Interviewer: The target is restriction endonuclease subunit S from Helicobacter.

Target sequence: MPEKQESLHTNLADLPLQEALKELRAREVEFRALKEVCALKTGERITIAQMRADAPYPVWGGGTQPTGYYHAYNFEQAITIARAGSAGHVDFQENKFWATDVCFVASQKENMPALIKFVFYVLKSNQGKLRSNLYGATMPKLNKEALYNFPLPLPPLFIQERIVTILDCLTELTAELTARKNNSITILMRF

Starting minibinder: MKSFKDILKEFLKEIKEALKEAEEYKEEEESSGKDSPSKENLAAVFFIVFIILDKLEKLLALA

Predicted structure:
Amino acid sequence: MPEKQESLHTNLADLPLQEALKELRAREVEFRALKEVCALKTGERITIAQMRADAPYPVWGGGTQPTGYYHAYNFEQAITIARAGSAGHVDFQENKFWATDVCFVASQKENMPALIKFVFYVLKSNQGKLRSNLYGATMPKLNKEALYNFPLPLPPLFIQERIVTILDCLTELTAELTARKNNSITILMRF
Amino acid sequence: MKSFKDILKEFLKEIKEALKEAEEYKEEEESSGKDSPSKENLAAVFFIVFIILDKLEKLLALA
């Protein structure tokens, strides 16, 4: 516990925040449409009958959790954006997965100076703007054009790397503190 | 030695300073004309700083 608390303190103190902010102010930064920056696709439909609980790859559709598991994958290390269900929900998939036809996928473009994790953080932080473009009253769906034309700031790669480092650290700290809070609530409920 | 909350407050202070400096660049650009950062560059700075700020505010609420 004390060693873990000191590790959190040390990691936070080592963040390159001041350098990133200074460099951000000193550089030209353009906005570009998401479709110019990433490879954008939808996944491919499979049925529930094709899924098995013991299969290796999670299936991502329109939810905030995997729909099931499948024996094949069609993407890896990519952003998922729910088109329907929890429309506008943005996640990042570190590992291989199967995206269905109700899941938009944004992947790294090799010829573009854009880190996929930087793009993920921009989209994740702007889920509200994405969701302002839903259509259909009964079954809200994310407008493809609103997603594909979503404007991204595109600073130089080294700035993107520093920003991702900061945001990864803050995200990890947030997750750790949330887990500790939930664990304390669980203990109290049992007594 | 700095506490976890003290470090977070320093990050918040740096974010606020970055926003203030960006606002000063905006005012300087409007009065001087040419040698200031573009409006797109300032918008990008604010956009990115707000992403960091949102994460930091959520972290502070947990602390």

Designer: Every structure here is computed, and every binding outcome is inferred from those predictions rather than measured.

Interviewer: After the binder replacement F47M, does binding go down?

Designer: No, predicted binding goes up, making this design the baseline. In helix 2, Phe47 lies against target Val122, Asn126 and Pro153. Methionine keeps Pro153 and trades the others for target Phe31, so a flexible hydrophobic chain may fit better here.

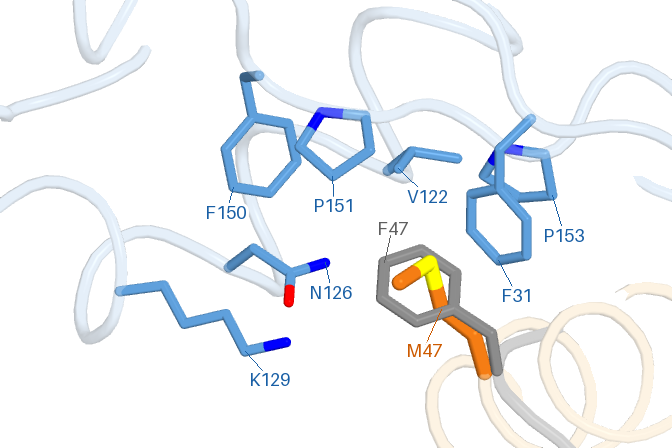
F47M, with the old side chain gray, the new one orange, and target residues including Phe31, Val122 and Pro153 blue. Throughout, dashed lines are the polar contacts of just the one model drawn; some don't hold up in repeat predictions, and the text doesn't count them.

Interviewer: Is L8F affinity-enhancing, affinity-reducing or neutral?

Designer: Strongly affinity-reducing, by prediction. Leu8, in helix 1, rests on target Leu12. With phenylalanine, no reliable bound arrangement emerges, perhaps because the ring is too bulky.

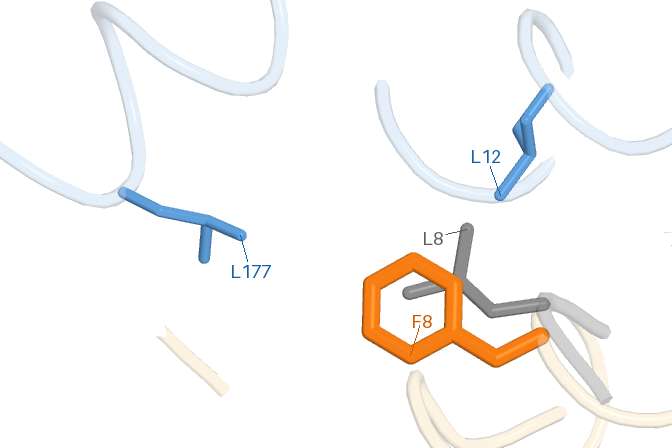
L8F beside target Leu12 and Leu177.

Interviewer: Should K55A be considered a gain of binding?

Designer: No, predicted binding is about level, so Lys55 stays. It touches target Tyr121, Leu167 and Leu170 and hydrogen-bonds to Thr171, while alanine keeps only Leu170. New contacts elsewhere, including binder Ile52 with target Leu167, may compensate.

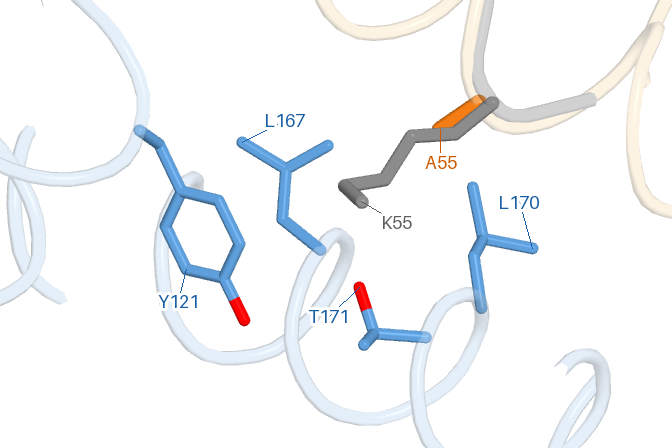
K55A with target Tyr121, Leu167, Leu170 and Thr171.

Interviewer: Would swapping the baseline for A44S improve our binder?

Designer: No, it is a large predicted setback. Binder Ala44 nestles against target Val29 and Phe31, and the serine design cannot be placed confidently. A hydroxyl probably suits this tight, greasy spot poorly.

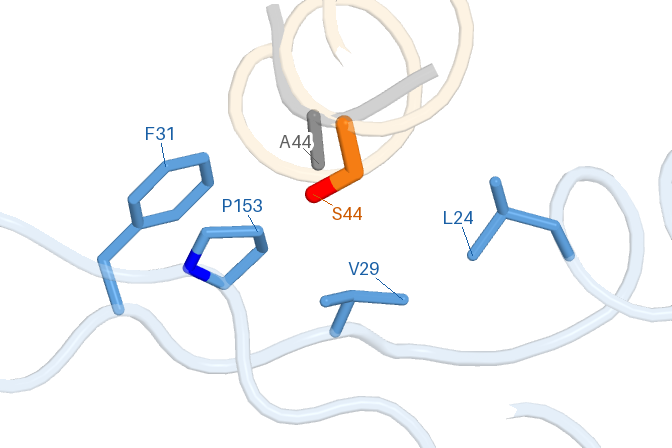
A44S among target Leu24, Val29, Phe31 and Pro153.

Interviewer: Does binding drop after E40F?

Designer: Yes, it is predicted to drop. Binder Glu40 only grazes target Val29, Glu30 and Phe31, yet phenylalanine leaves the binding mode uncertain. Those light contacts don't explain the loss.

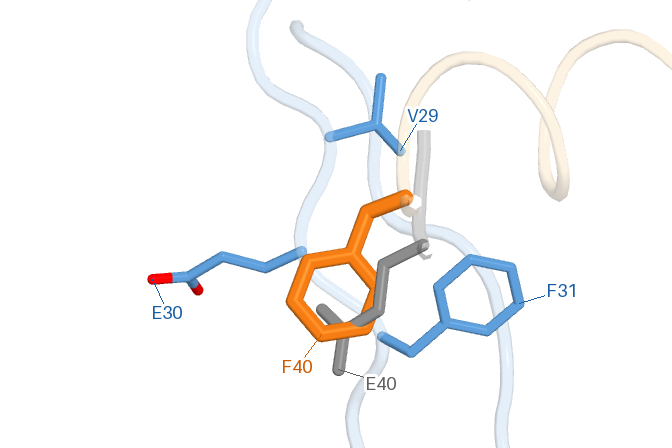
E40F near target Val29, Glu30 and Phe31.

Interviewer: How would you classify I51L?

Designer: Affinity-reducing in the predictions. Binder Ile51 meets target Val122, Ser125 and Leu167. Leucine loses Leu167, while binder Leu59 shifts from target Leu177 to Leu170. Isoleucine and leucine are the same size, so the position of the branch seems to matter.

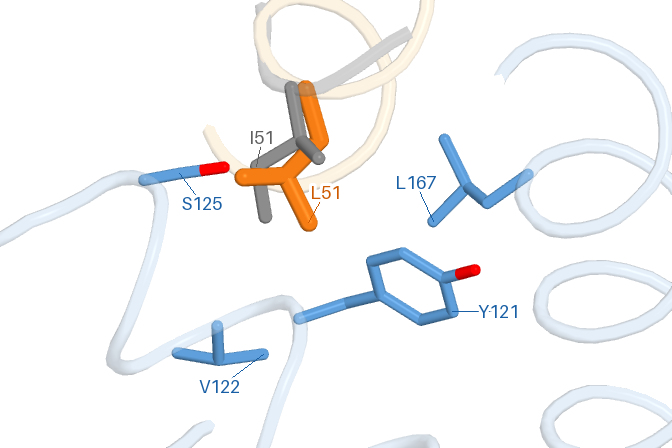
I51L with target Val122, Ser125 and Leu167.

Interviewer: Does L62A count as a gain of binding?

Designer: No, it is expected to lose binding. Near the end of helix 2, Leu62 covers target Thr174 and Leu177, with a backbone hydrogen bond to Lys181. Alanine merely brushes Leu177, probably leaving that patch exposed, although binder Ile52 gains target Leu167.

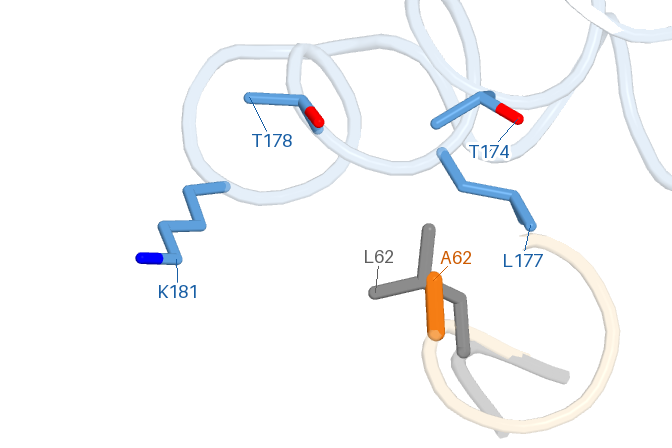
L62A beside target Thr174, Leu177 and Lys181.

Interviewer: Would moving to F4I improve on the baseline?

Designer: Yes, it is a predicted improvement, and it carries forward. Early in helix 1, Phe4 contacts target His9, Leu173 and Leu177; isoleucine exchanges Leu177 for Leu12. Binder Lys2 gains a backbone hydrogen bond to target His9, binder Ile52 reaches target Leu17, and binder Leu59 moves from target Leu177 to Leu170. The smaller side chain may let both helices settle differently.

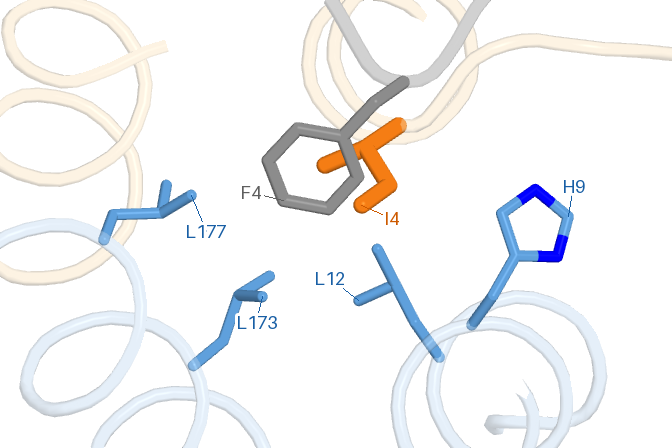
F4I among target His9, Leu12, Leu173 and Leu177.

Interviewer: With A63R, does binding go down?

Designer: Yes, computed binding falls sharply. Ala63, the binder's last residue, hardly reaches target Leu177, and arginine yields no trustworthy complex. So slight a contact offers no clear explanation.

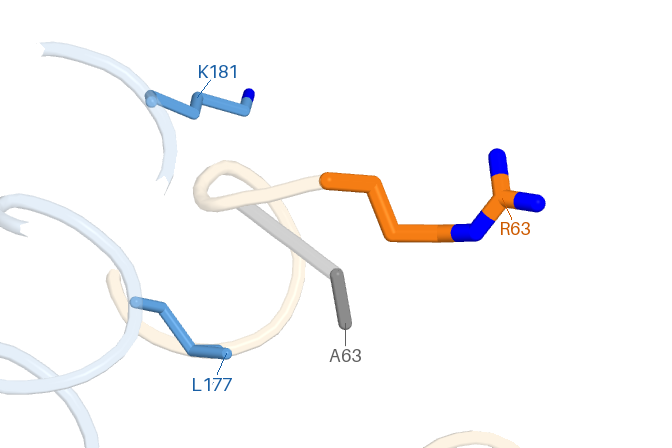
A63R laid onto the baseline's pose, near target Leu177 and Lys181.

Interviewer: Is I15K enhancing, reducing or neutral for affinity?

Designer: It greatly reduces predicted affinity. Binder Ile15 leans on target Leu17, and the lysine design has no dependable placement. Burying a charge against leucine is a likely cost.

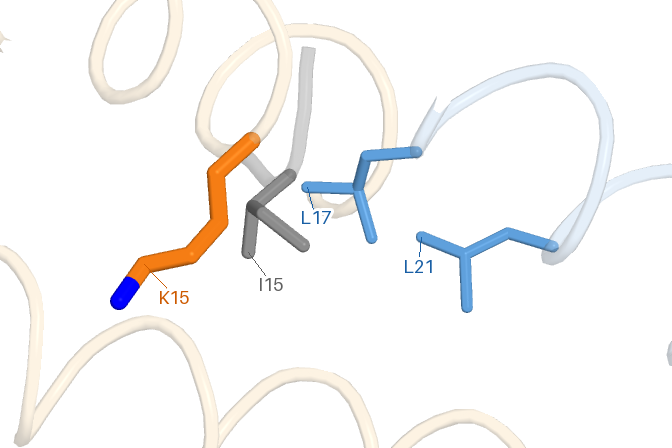
I15K beside target Leu17 and Leu21.

Interviewer: Should F11Y with F50K be considered a gain of binding?

Designer: Yes, the pair gains predicted binding and joins the baseline. Like phenylalanine, binder Tyr11 sits against target Leu12, Leu15 and Leu17, but it adds hydrogen bonds to the backbone of Leu12, Ala13 and Leu15. Binder position 50 has no persistent target contact before or after. Binder Met47 also picks up target Phe150, and binder Val49 target Leu21. The tyrosine hydroxyl is a plausible contributor, but neither replacement is tested alone.

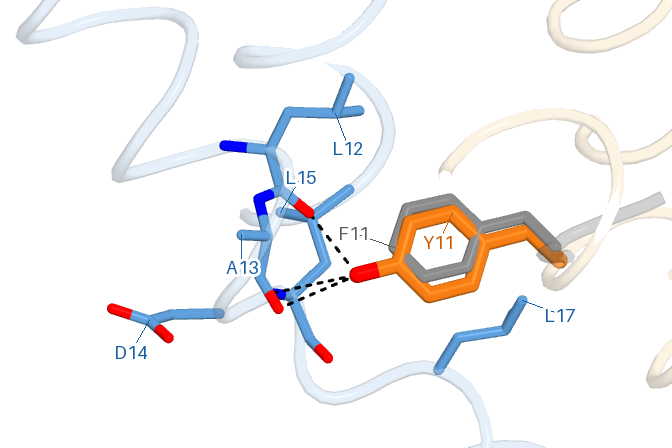
F11Y with target Leu12, Ala13, Leu15 and Leu17.

Interviewer: Would exchanging the baseline for E21K plus L59F help?

Designer: No, the predictions show a major setback. Binder Glu21 forms a salt bridge with target Arg25, which the like-charged lysine scarcely touches. Binder Leu59 contacts target Leu170, Leu173 and Thr174, whereas phenylalanine meets Leu173 and Leu177. Binder Lys2, Ile7 and Tyr11 also lose contacts. Either replacement, or both, could be responsible.

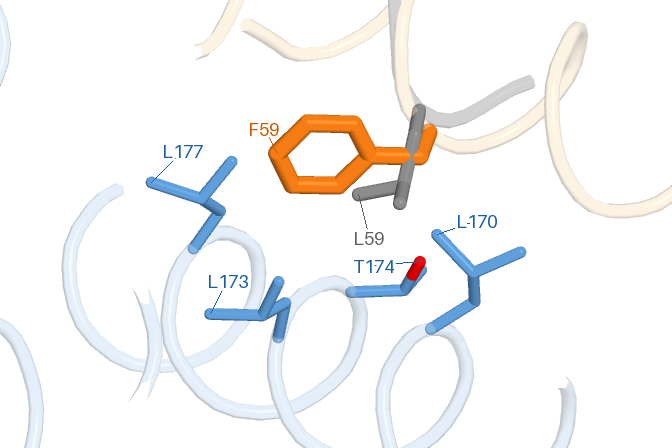
L59F among target Leu170, Leu173, Thr174 and Leu177.

Interviewer: Does binding fall after I51H with L62T?

Designer: Yes, modelled binding falls steeply. Binder Ile51 normally meets target Val122, Ser125 and Leu167, and binder Leu62 meets target Thr174 and Leu177. The new design has no convincing bound structure. Added polarity at these largely hydrophobic contacts may be the cause, though the effects can't be separated.

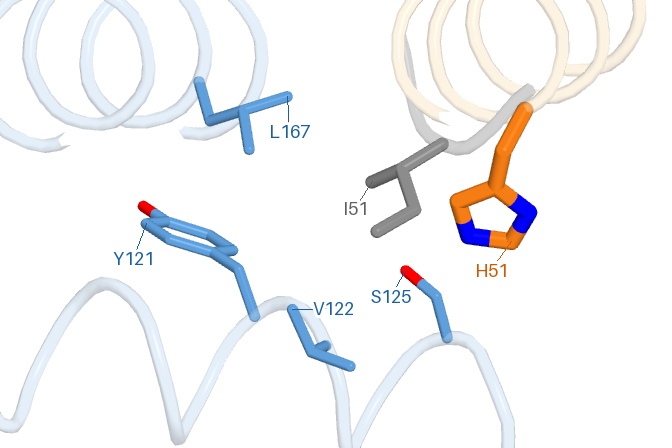
I51H laid onto the baseline's pose, near target Val122, Ser125 and Leu167.

Interviewer: Which class does I48A fall into?

Designer: It is predicted to be strongly affinity-reducing. Binder Ile48 fills a pocket of target Leu24, Phe118, Pro153, Pro155 and Ile163. With alanine the docking becomes uncertain, presumably because a methyl group leaves that pocket mostly empty.

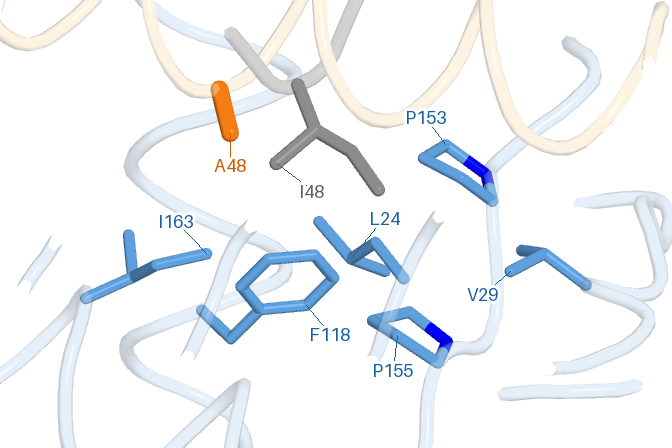
I48A among target Leu24, Phe118, Pro153, Pro155 and Ile163.

Interviewer: Is E14L with E40I a gain-of-binding design?

Designer: No, predicted binding is about the same, so the baseline stands. Binder Glu14 skims target Leu17, Gln18 and Leu21, while leucine settles on Gln18. Binder position 40 touches target Phe31 either way, and binder Tyr11 loses its hydrogen bond to target Leu15. Extra hydrophobicity at these edges appears to bring no net benefit.

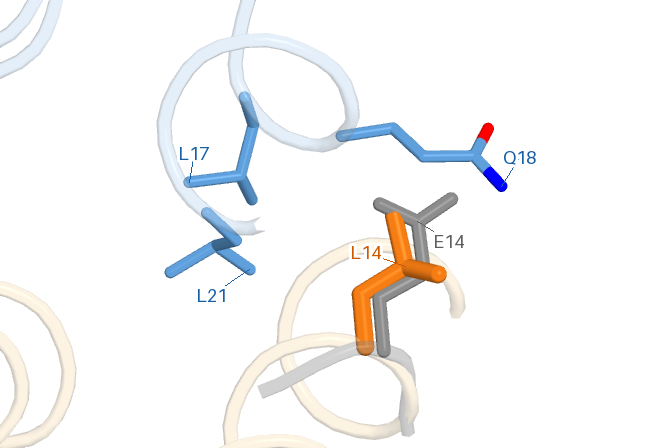
E14L near target Leu17, Gln18 and Leu21.

Interviewer: Which design is best overall?

Designer: The one carrying F47M, F4I, F11Y and F50K, which is predicted to bind far better than the start.

Final sequence: MKSIKDILKEYLKEIKEALKEAEEYKEEEESSGKDSPSKENLAAVFMIVKIILDKLEKLLALA

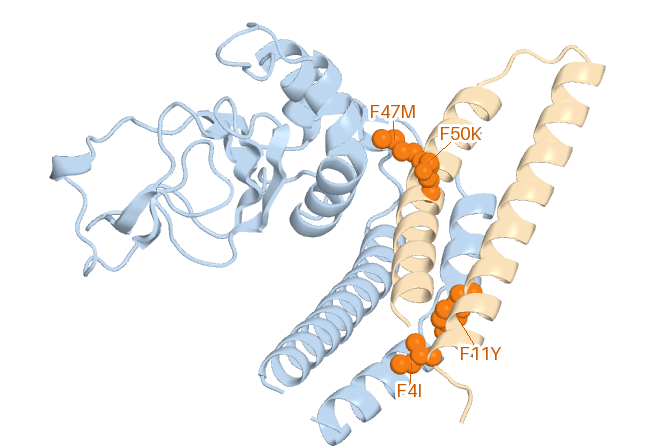
The final complex, with the target pale blue, the binder pale orange, and side chains changed from the start as orange spheres.

Interviewer: What does this target want from a binder?

Designer: The predictions favor a closely fitted hydrophobic face across both binder helices. On helix 2, that means small Ala44 and flexible Met47 by target Phe31, Ile48 in the pocket around target Pro153, Ile51 reaching target Leu167, and Leu62 covering target Leu177. Binder Lys55 tolerates alanine despite its hydrogen bond.

On helix 1, they favor aliphatic Ile4 and Leu8 against target Leu12, and Ile15 against target Leu17. Paired replacements give less direct support for binder Tyr11 bonding to the target backbone, Glu21 facing target Arg25 and, back on helix 2, Leu59.

They argue against polar side chains at binder positions 15 and 44, phenylalanine at 8 or 40, arginine at 63, shifting the branch at 51, and trimming 48 or 62 to alanine.